# Substitutions in a nanobody designed against SRP19

The target was the signal recognition particle 19 kDa protein (SRP19) of a Candidatus Bathyarchaeota archaeon.

Target sequence: MLRVISLRGRGKIRIWPAYFNIQYSREEGRRVPRSIAVRDPKIDELEKAALELGLKPILKPGAAYSKHPWKKTGVLLVDKKGSKKETIKMIAEELK

Starting nanobody, numbered sequentially: DVQLVESGGGLVQPGGSLRLSCAASGFTFSDYSMGWFRQAPGKEREFIGAITADGGDPYYAISERGRFTISRDNSKNTLYLQMNSLRPEDTAVYYCAAINSGEYIIFTPSSYDYWGQGTLVTVSS

Folding the sequences together gives this model.
């Protein structure tokens, strides 16, 4: 019997390091105000923040954000707490 | 009838190296991401690292980066952990674990479907 190997990510939202990067404009992919952004966040920092927040993170390593196809940062899949926007803000505040 | 069997543990001096193996049977190994965990006395099971099902994307806990290497050989149904520059703090029972997540790395021990019985690594003078 063939198992569907991507079921673990069902119902989770994708969280990219670019969302939090103070060095990026919003057009380049930042999704938080610069006042709560950080310099060049790494995927493992996002993982730690998401774990602390109880978001049950999983990682798809080697993935690249579509706006930065040359940069294979990986992507974190997390549970949503409220809206995606609210979840992103919670992670940004935990990163600081 | 699923089995994960770790081997390669033992006593080693600080600064030494060990290579652990995890032989898998009873499931389609190439469909599973594999993880390494360890548990020191009195502590919770700690994530060391994991590797995706196709073997292309290993990921390591930040504290272990540079000292440990995870690899797999899907033709032999075997997962490996190469440990270098061992320290007394690395003393623990080491476990391999399997999860049907394919493309994903999972950090939480409770999410894993199958576990080995563990192999003891002791790092002591």
């Amino acid at each position: 019997m063939l198992r569907v190997i991507s079921l673990r990510g069902r119902g989770k939202i994708r969280i990219w390091p670019a969302y939090f990067n103070i060095q990026y404009s919003r057009e380049e992919g930042r999704r938080v105000p610069r006042s709560i952004a950080v310099r060049d966040p790494k995927i493992d920092e996002l993982e730690k923040a998401a774990l602390e927040l109880g978001l049950k993170p999983i990682l798809k390593p080697g993935a690249a954000y579509s706006k930065h196809p040359w940069k294979k940062t990986g992507v974190l899949l997390v549970d949503k707490k409220g809206s995606k926007k609210e979840t992103i803000k919670m992670i940004a505040e935990e990163l600081k | 009838d699923v089995q994960l069997v770790e081997s390669g543990g033992g006593l080693v001096q600080p600064g030494g190296s060990l290579r652990l193996s995890c032989a898998a049977s009873g499931f389609t190994f190439s469909d599973y991401s594999m993880g390494w965990f360890r548990q020191a006395p009195g502590k919770e099971r700690e994530f060391i690292g994991a590797i995706t099902a196709d073997g292309g994307d290993p990921y390591y806990a930040i504290s272990e980066r540079g000292r440990f290497t995870i690899s797999r050989d899907n033709s032999k149904n075997t997962l490996y952990l190469q440990m270098n520059s061992l320290r007394p703090e690395d003393t623990a029972v080491y476990y391999c674990a399997a999860i049907n997540s394919g493309e994903y790395i999972i950090f939480t021990p409770s999410s894993y479907d199958y576990w080995g019985q563990g192999t003891l690594v002791t790092v002591s003078s």

All structures and binding effects are model predictions, and experiments might show otherwise.

## Thr52Ile

Thr52, in CDR2 of the starting parent, rested against target Pro61. Isoleucine was predicted to be strongly deleterious. The mutant could not be placed reliably on the target, so no contacts explain the result, although added bulk or the missing hydroxyl may have mattered.

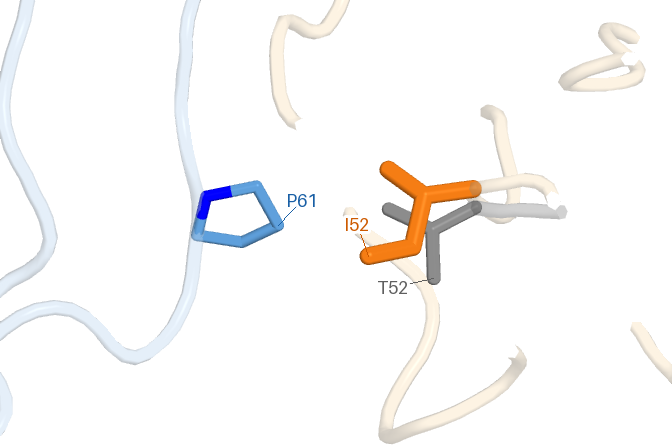
Thr52Ile overlaid on the parent's pose near target Pro61, with the old side chain gray, the new one orange and target residues blue. The close-ups each come from a single predicted structure, whose polar contacts are dashed; a bond that most other predictions lack is treated as absent in the text.

## Thr52Ile + Phe107Asn

The same substitution beside target Pro61 was paired with one at CDR3 Phe107, which touched target Glu47, Pro57, Ile58 and Leu59. This mutant was far inferior by the score and had no dependable pose. Because Thr52Ile was already damaging alone, the effect of asparagine remained unknown.

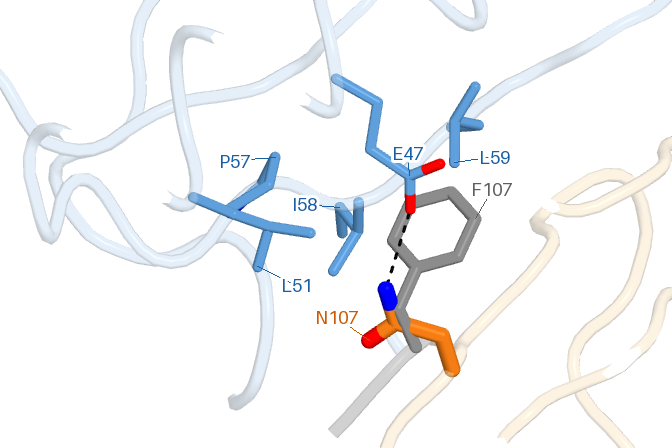
Phe107Asn with target Glu47, Leu51 and Pro57 to Leu59.

## Tyr104Glu + Phe107Tyr

In CDR3, Tyr104 lay against target Ile58, Lys60 and Leu77, while Phe107 covered target Glu47 and Pro57 to Leu59. Replacing both was predicted to be strongly deleterious. No reliable complex emerged. A carboxylate plausibly suited the partly hydrophobic patch poorly, but the new hydroxyl at 107 could also have contributed.

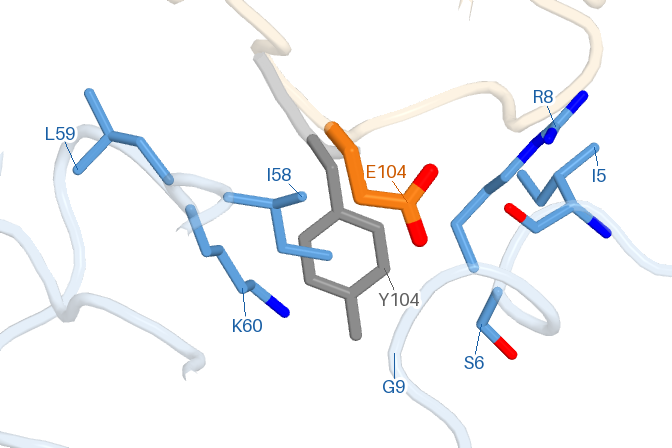
Tyr104Glu overlaid on the parent's pose, near target Arg8, Ile58 and Lys60.

## Asp57Phe + Ser111Tyr

Asp57 in CDR2 contacted target Pro61, and Ser111 in CDR3 only grazed target Arg8. The pair was predicted to be beneficial, and this mutant became the parent.

In a shifted pose, Phe57 stayed on Pro61. Tyr111 packed against target Leu7, Lys56 and Ile58, with a hydrogen bond to Lys12 and a backbone hydrogen bond to Arg3. Binder Tyr104 gained target Val4, while binder Thr52, Ile99 and Asp113 lost their earlier partners. The tyrosine's reach offers a likely explanation, though neither substitution was tested alone.

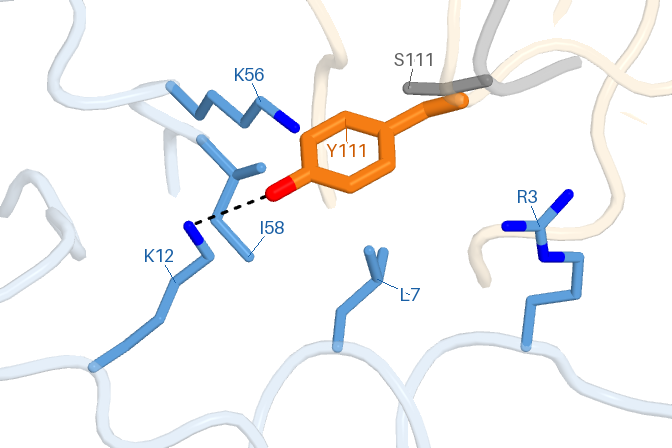
Ser111Tyr with target Arg3, Leu7, Lys12, Lys56 and Ile58.

## Ile105Leu + Ser110Gln

CDR3 Ile105 packed against target Leu59 and shared a main-chain hydrogen bond with it, while Ser110 brushed target Lys56. The mutant proved far inferior by the score. Leu105 kept both interactions and added target Pro61, but Gln110 found no lasting partner. Binder Tyr104 and Tyr111 lost packing against target Arg8 and Leu7, respectively. These modest changes hardly explain so large a decline.

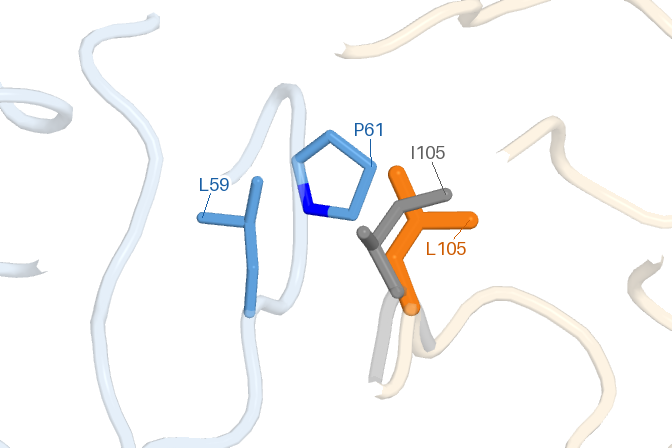
Ile105Leu with target Leu59 and Pro61.

## Tyr111Val

Valine replaced the CDR3 tyrosine that spanned target Arg3, Leu7, Lys12, Lys56 and Ile58. This was predicted to be deleterious. Val111 retained only the Arg3 bond and Leu7 packing, although binder Tyr59 gained target Ile43. A short side chain without a hydroxyl probably could not reach the other partners.

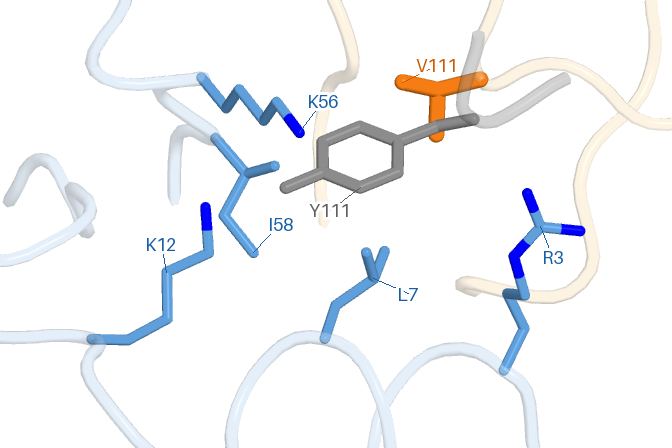
Tyr111Val with target Arg3, Leu7, Lys12, Lys56 and Ile58.

## Asn100Val + Asp113Leu

In CDR3, Asn100 skimmed the target's N-terminus and Asp113 formed a salt bridge with target Arg3. Making both hydrophobic was inferior by the score. The new side chains made only glancing contact around target Met1, suggesting that nothing compensated for the lost charge pair.

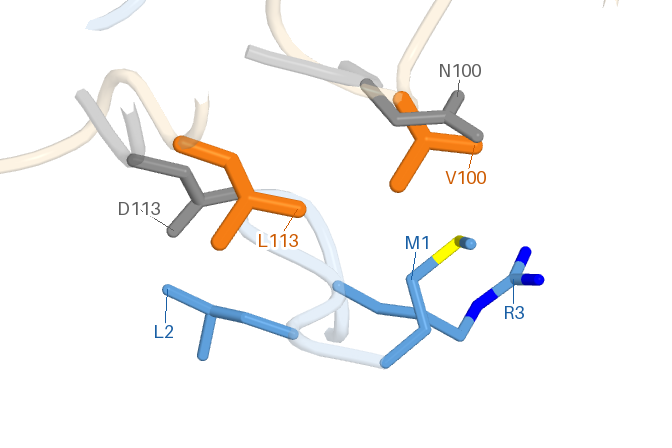
Asn100Val + Asp113Leu with target Met1, Leu2 and Arg3.

## Tyr104Trp

The parent's Tyr104 touched target Val4, Arg8, Ile58, Lys60 and Leu77, and hydrogen-bonded to Arg8. Tryptophan was predicted to be neutral and was not retained. It exchanged Arg8 for target Leu59, while binder Tyr111 gained packing against target Lys12. The gains may have balanced the lost bond.

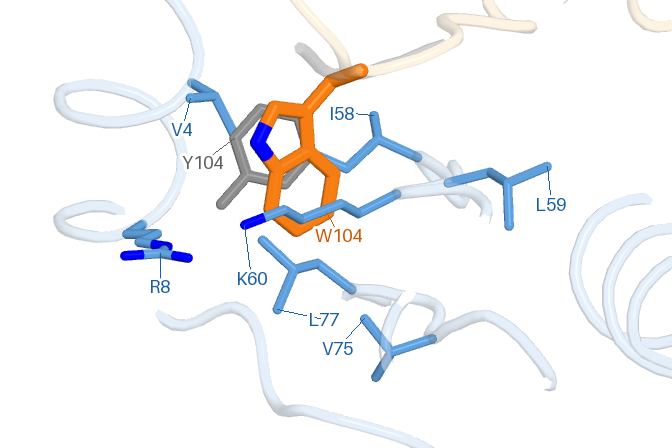
Tyr104Trp with target Val4, Arg8, Ile58 to Lys60 and Leu77.

## Tyr104Phe + Ser110Phe

Phenylalanine replaced both Tyr104, hydrogen-bonded to target Arg8, and Ser110, at the edge of target Lys56. The result was inferior by the score. Phe104 held target Ile58, Lys60 and Leu77 but lost Val4 and Arg8, and Phe110 made no persistent contact. Binder Ile62 gained target Lys48, whereas binder Tyr111 lost Lys56. Either substitution could have been responsible.

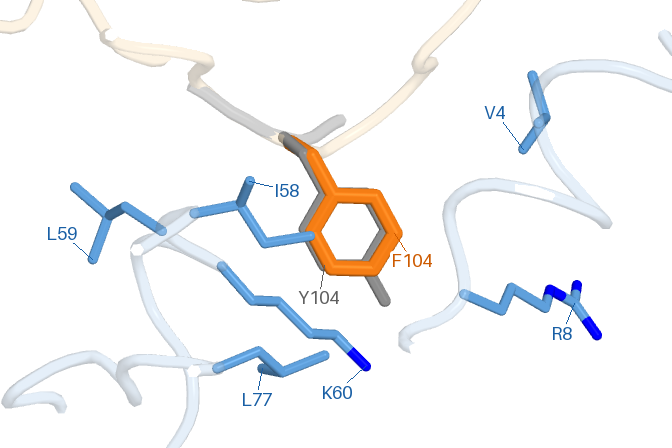
Tyr104Phe with target Val4, Arg8, Ile58 to Lys60 and Leu77.

## Asn100Asp + Tyr104Glu

Acidic residues replaced Asn100, near the target's N-terminus, and Tyr104, on the target patch around Ile58 and Leu77. The combination was predicted to be strongly deleterious, and its pose was uncertain. Both mutants containing Glu104 thus fared poorly, consistent with a need for uncharged packing there, though neither isolated it.

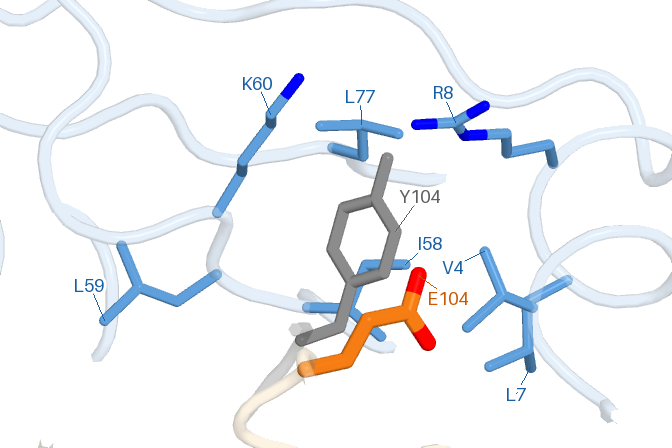
Tyr104Glu overlaid on the parent's pose, near target Arg8, Ile58, Lys60 and Leu77.

## Ile106Tyr

Ile106 in CDR3 touched only target Ile58. Tyrosine was superior by the score and was carried forward.

The ring reached both Ile58 and target Arg8, and the pose shifted. Binder Ile99 regained Arg8, while binder Ser110 and Tyr111 formed hydrogen bonds to target Lys56, the latter to its backbone. These additions apparently outweighed the packing lost by Tyr104 against target Val4 and Arg8, and by Tyr111 against target Leu7.

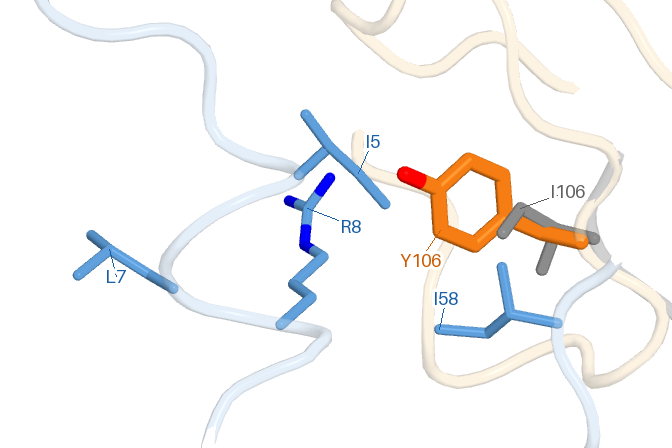
Ile106Tyr with target Ile5, Leu7, Arg8 and Ile58.

## Tyr106His

Tyr106, bridging target Arg8 and Ile58, was changed to histidine. The substitution was predicted to be strongly deleterious. With no trustworthy pose the cause was unclear, but a smaller, more polar ring may have been unable to span both residues.

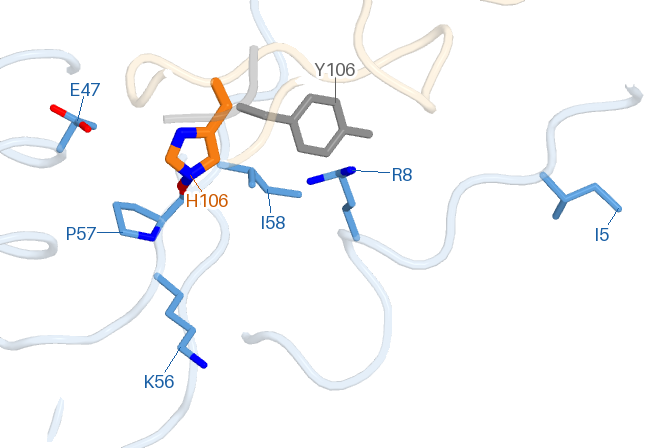
Tyr106His with target Ile5, Arg8 and Lys56 to Ile58.

## Tyr104Gln

In this parent, Tyr104 leaned on target Ile58 and Lys60. Glutamine was inferior by the score. It kept both contacts, but neighboring binder Glu103 lost its salt bridge to Lys60. The rigid ring may have helped position that lysine.

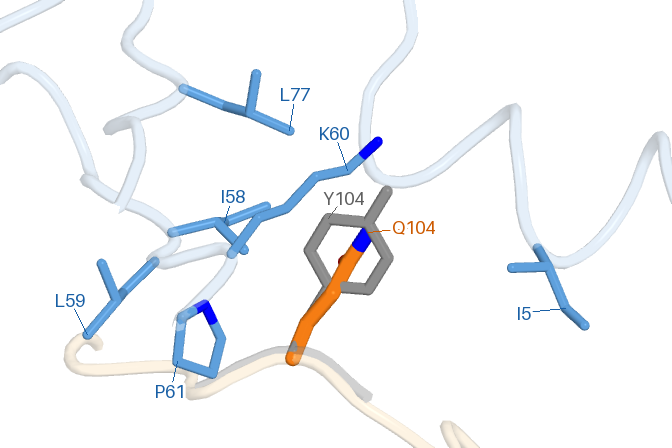
Tyr104Gln with target Ile58 to Pro61 and Leu77.

## Phe107His + Tyr111Phe

Phe107 covered target Glu47, Leu51 and Pro57 to Leu59. Tyr111 touched target Arg8, Lys12, Lys56 and Ile58, hydrogen-bonding to both lysines. Changing the two CDR3 rings was predicted to be strongly deleterious.

His107 kept only Leu51, and Phe111 only Ile58. Binder Ser110 lost its bond to Lys56, though binder Tyr59 gained packing against Glu47. Added polarity at 107, the missing hydroxyl at 111, or both probably loosened the modelled interface.

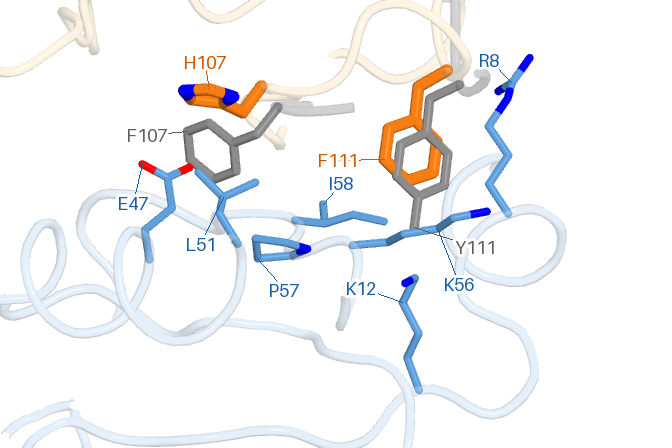
Phe107His + Tyr111Phe with target Lys12, Glu47, Leu51, Lys56 and Ile58.

## Gly56Arg + Tyr59Arg

In CDR2, Gly56 had no regular partner, whereas Tyr59 hydrogen-bonded to target Glu47 and touched target Leu59. The two arginines were predicted to be beneficial, and both entered the parent.

Arg59 formed a salt bridge with Glu47 and packed against target Asp44 and Leu59, while Arg56 remained free. Binder Thr52, Phe57 and Ile62 gained target Pro61, Gly62 and Lys48, respectively, and binder Phe107 lost target Leu51. Charge pairing with the helix's acidic residues is a likely reason, but the substitutions were not separated.

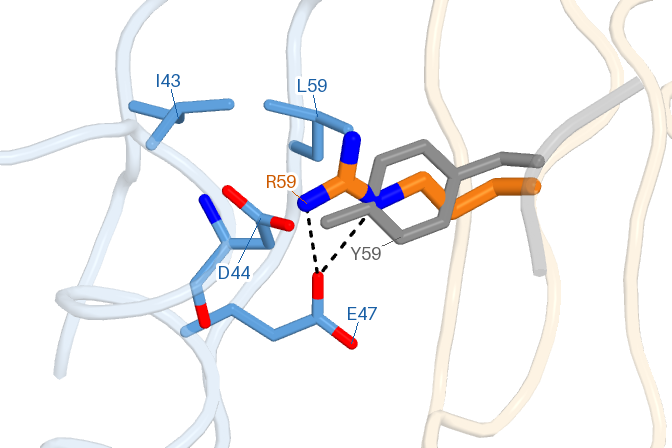
Tyr59Arg with target Ile43, Asp44, Glu47 and Leu59.

## Tyr104His + Tyr111Ile

Tyr104 sat on target Ile58, Lys60 and Leu77, and Tyr111 engaged target Lys12, Lys56 and Ile58. Replacing both was far inferior by the score. His104 lost Leu77, and Ile111 touched only target Arg8. Binder Phe107 also lost Ile58, and Ser110 its bond to Lys56, suggesting that one or both tyrosines supported the surrounding loop.

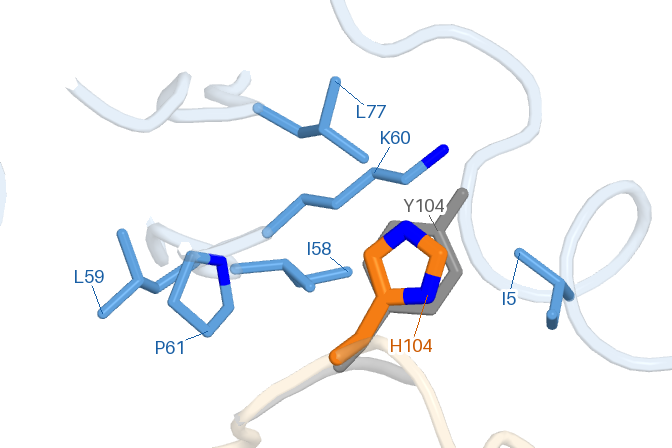
Tyr104His with target Ile58 to Pro61 and Leu77.

## Thr108Gln

Thr108 in CDR3 scarcely reached target Lys56. Glutamine was predicted to be neutral, and the parent was kept. Gln108 packed against Lys56, but binder Ser110 lost its bond there. Binder Tyr111 traded packing against target Lys12 for contacts with target Arg8. The exchanges appeared to cancel.

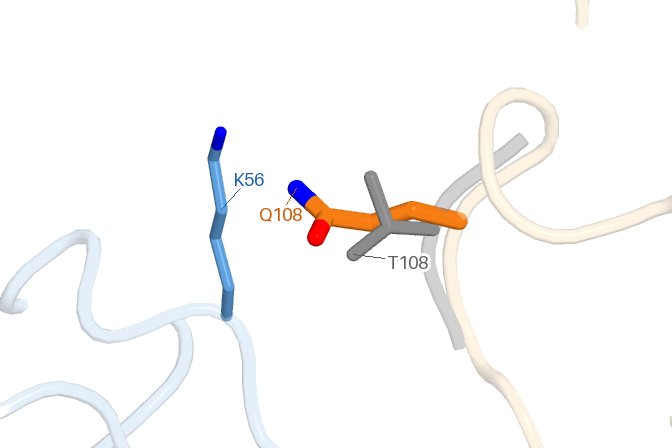
Thr108Gln with target Lys56.

## Gly56Arg + Asp57Phe + Tyr59Arg + Ile106Tyr + Ser111Tyr

The best design carried these five substitutions. It was far superior to the starting nanobody by the score, and its interface was predicted with moderate confidence.

Final sequence: DVQLVESGGGLVQPGGSLRLSCAASGFTFSDYSMGWFRQAPGKEREFIGAITADGRFPRYAISERGRFTISRDNSKNTLYLQMNSLRPEDTAVYYCAAINSGEYIYFTPSYYDYWGQGTLVTVSS

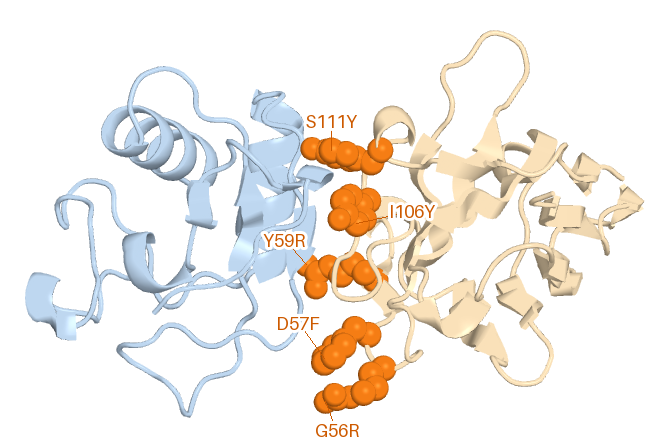
The final complex, with the target pale blue, the binder pale orange and the substituted side chains as orange spheres.

The predictions favored an aromatic CDR3 gathered around the target strand from Ile58 to Lys60, with binder Ile105 bonded to its backbone. Position 104 suited tyrosine or tryptophan. Tyrosine at 106 bridged target Arg8 and Ile58, and tyrosine at 111 combined packing with hydrogen bonds to target Lys12 and Lys56. Binder Phe107 packed broadly, although it was never varied alone.

Around this core, the favored design placed binder Arg59 against target Asp44 and Glu47, and binder Phe57 on target Pro61. It kept the acidic Glu103 and Asp113 opposite target Lys60 and Arg8.

The predictions argued against isoleucine at binder position 52, glutamine at 104, histidine at 106 and valine at 111. Less directly, double mutants cautioned against an acid at 104, polar residues at 107 and larger side chains at 110.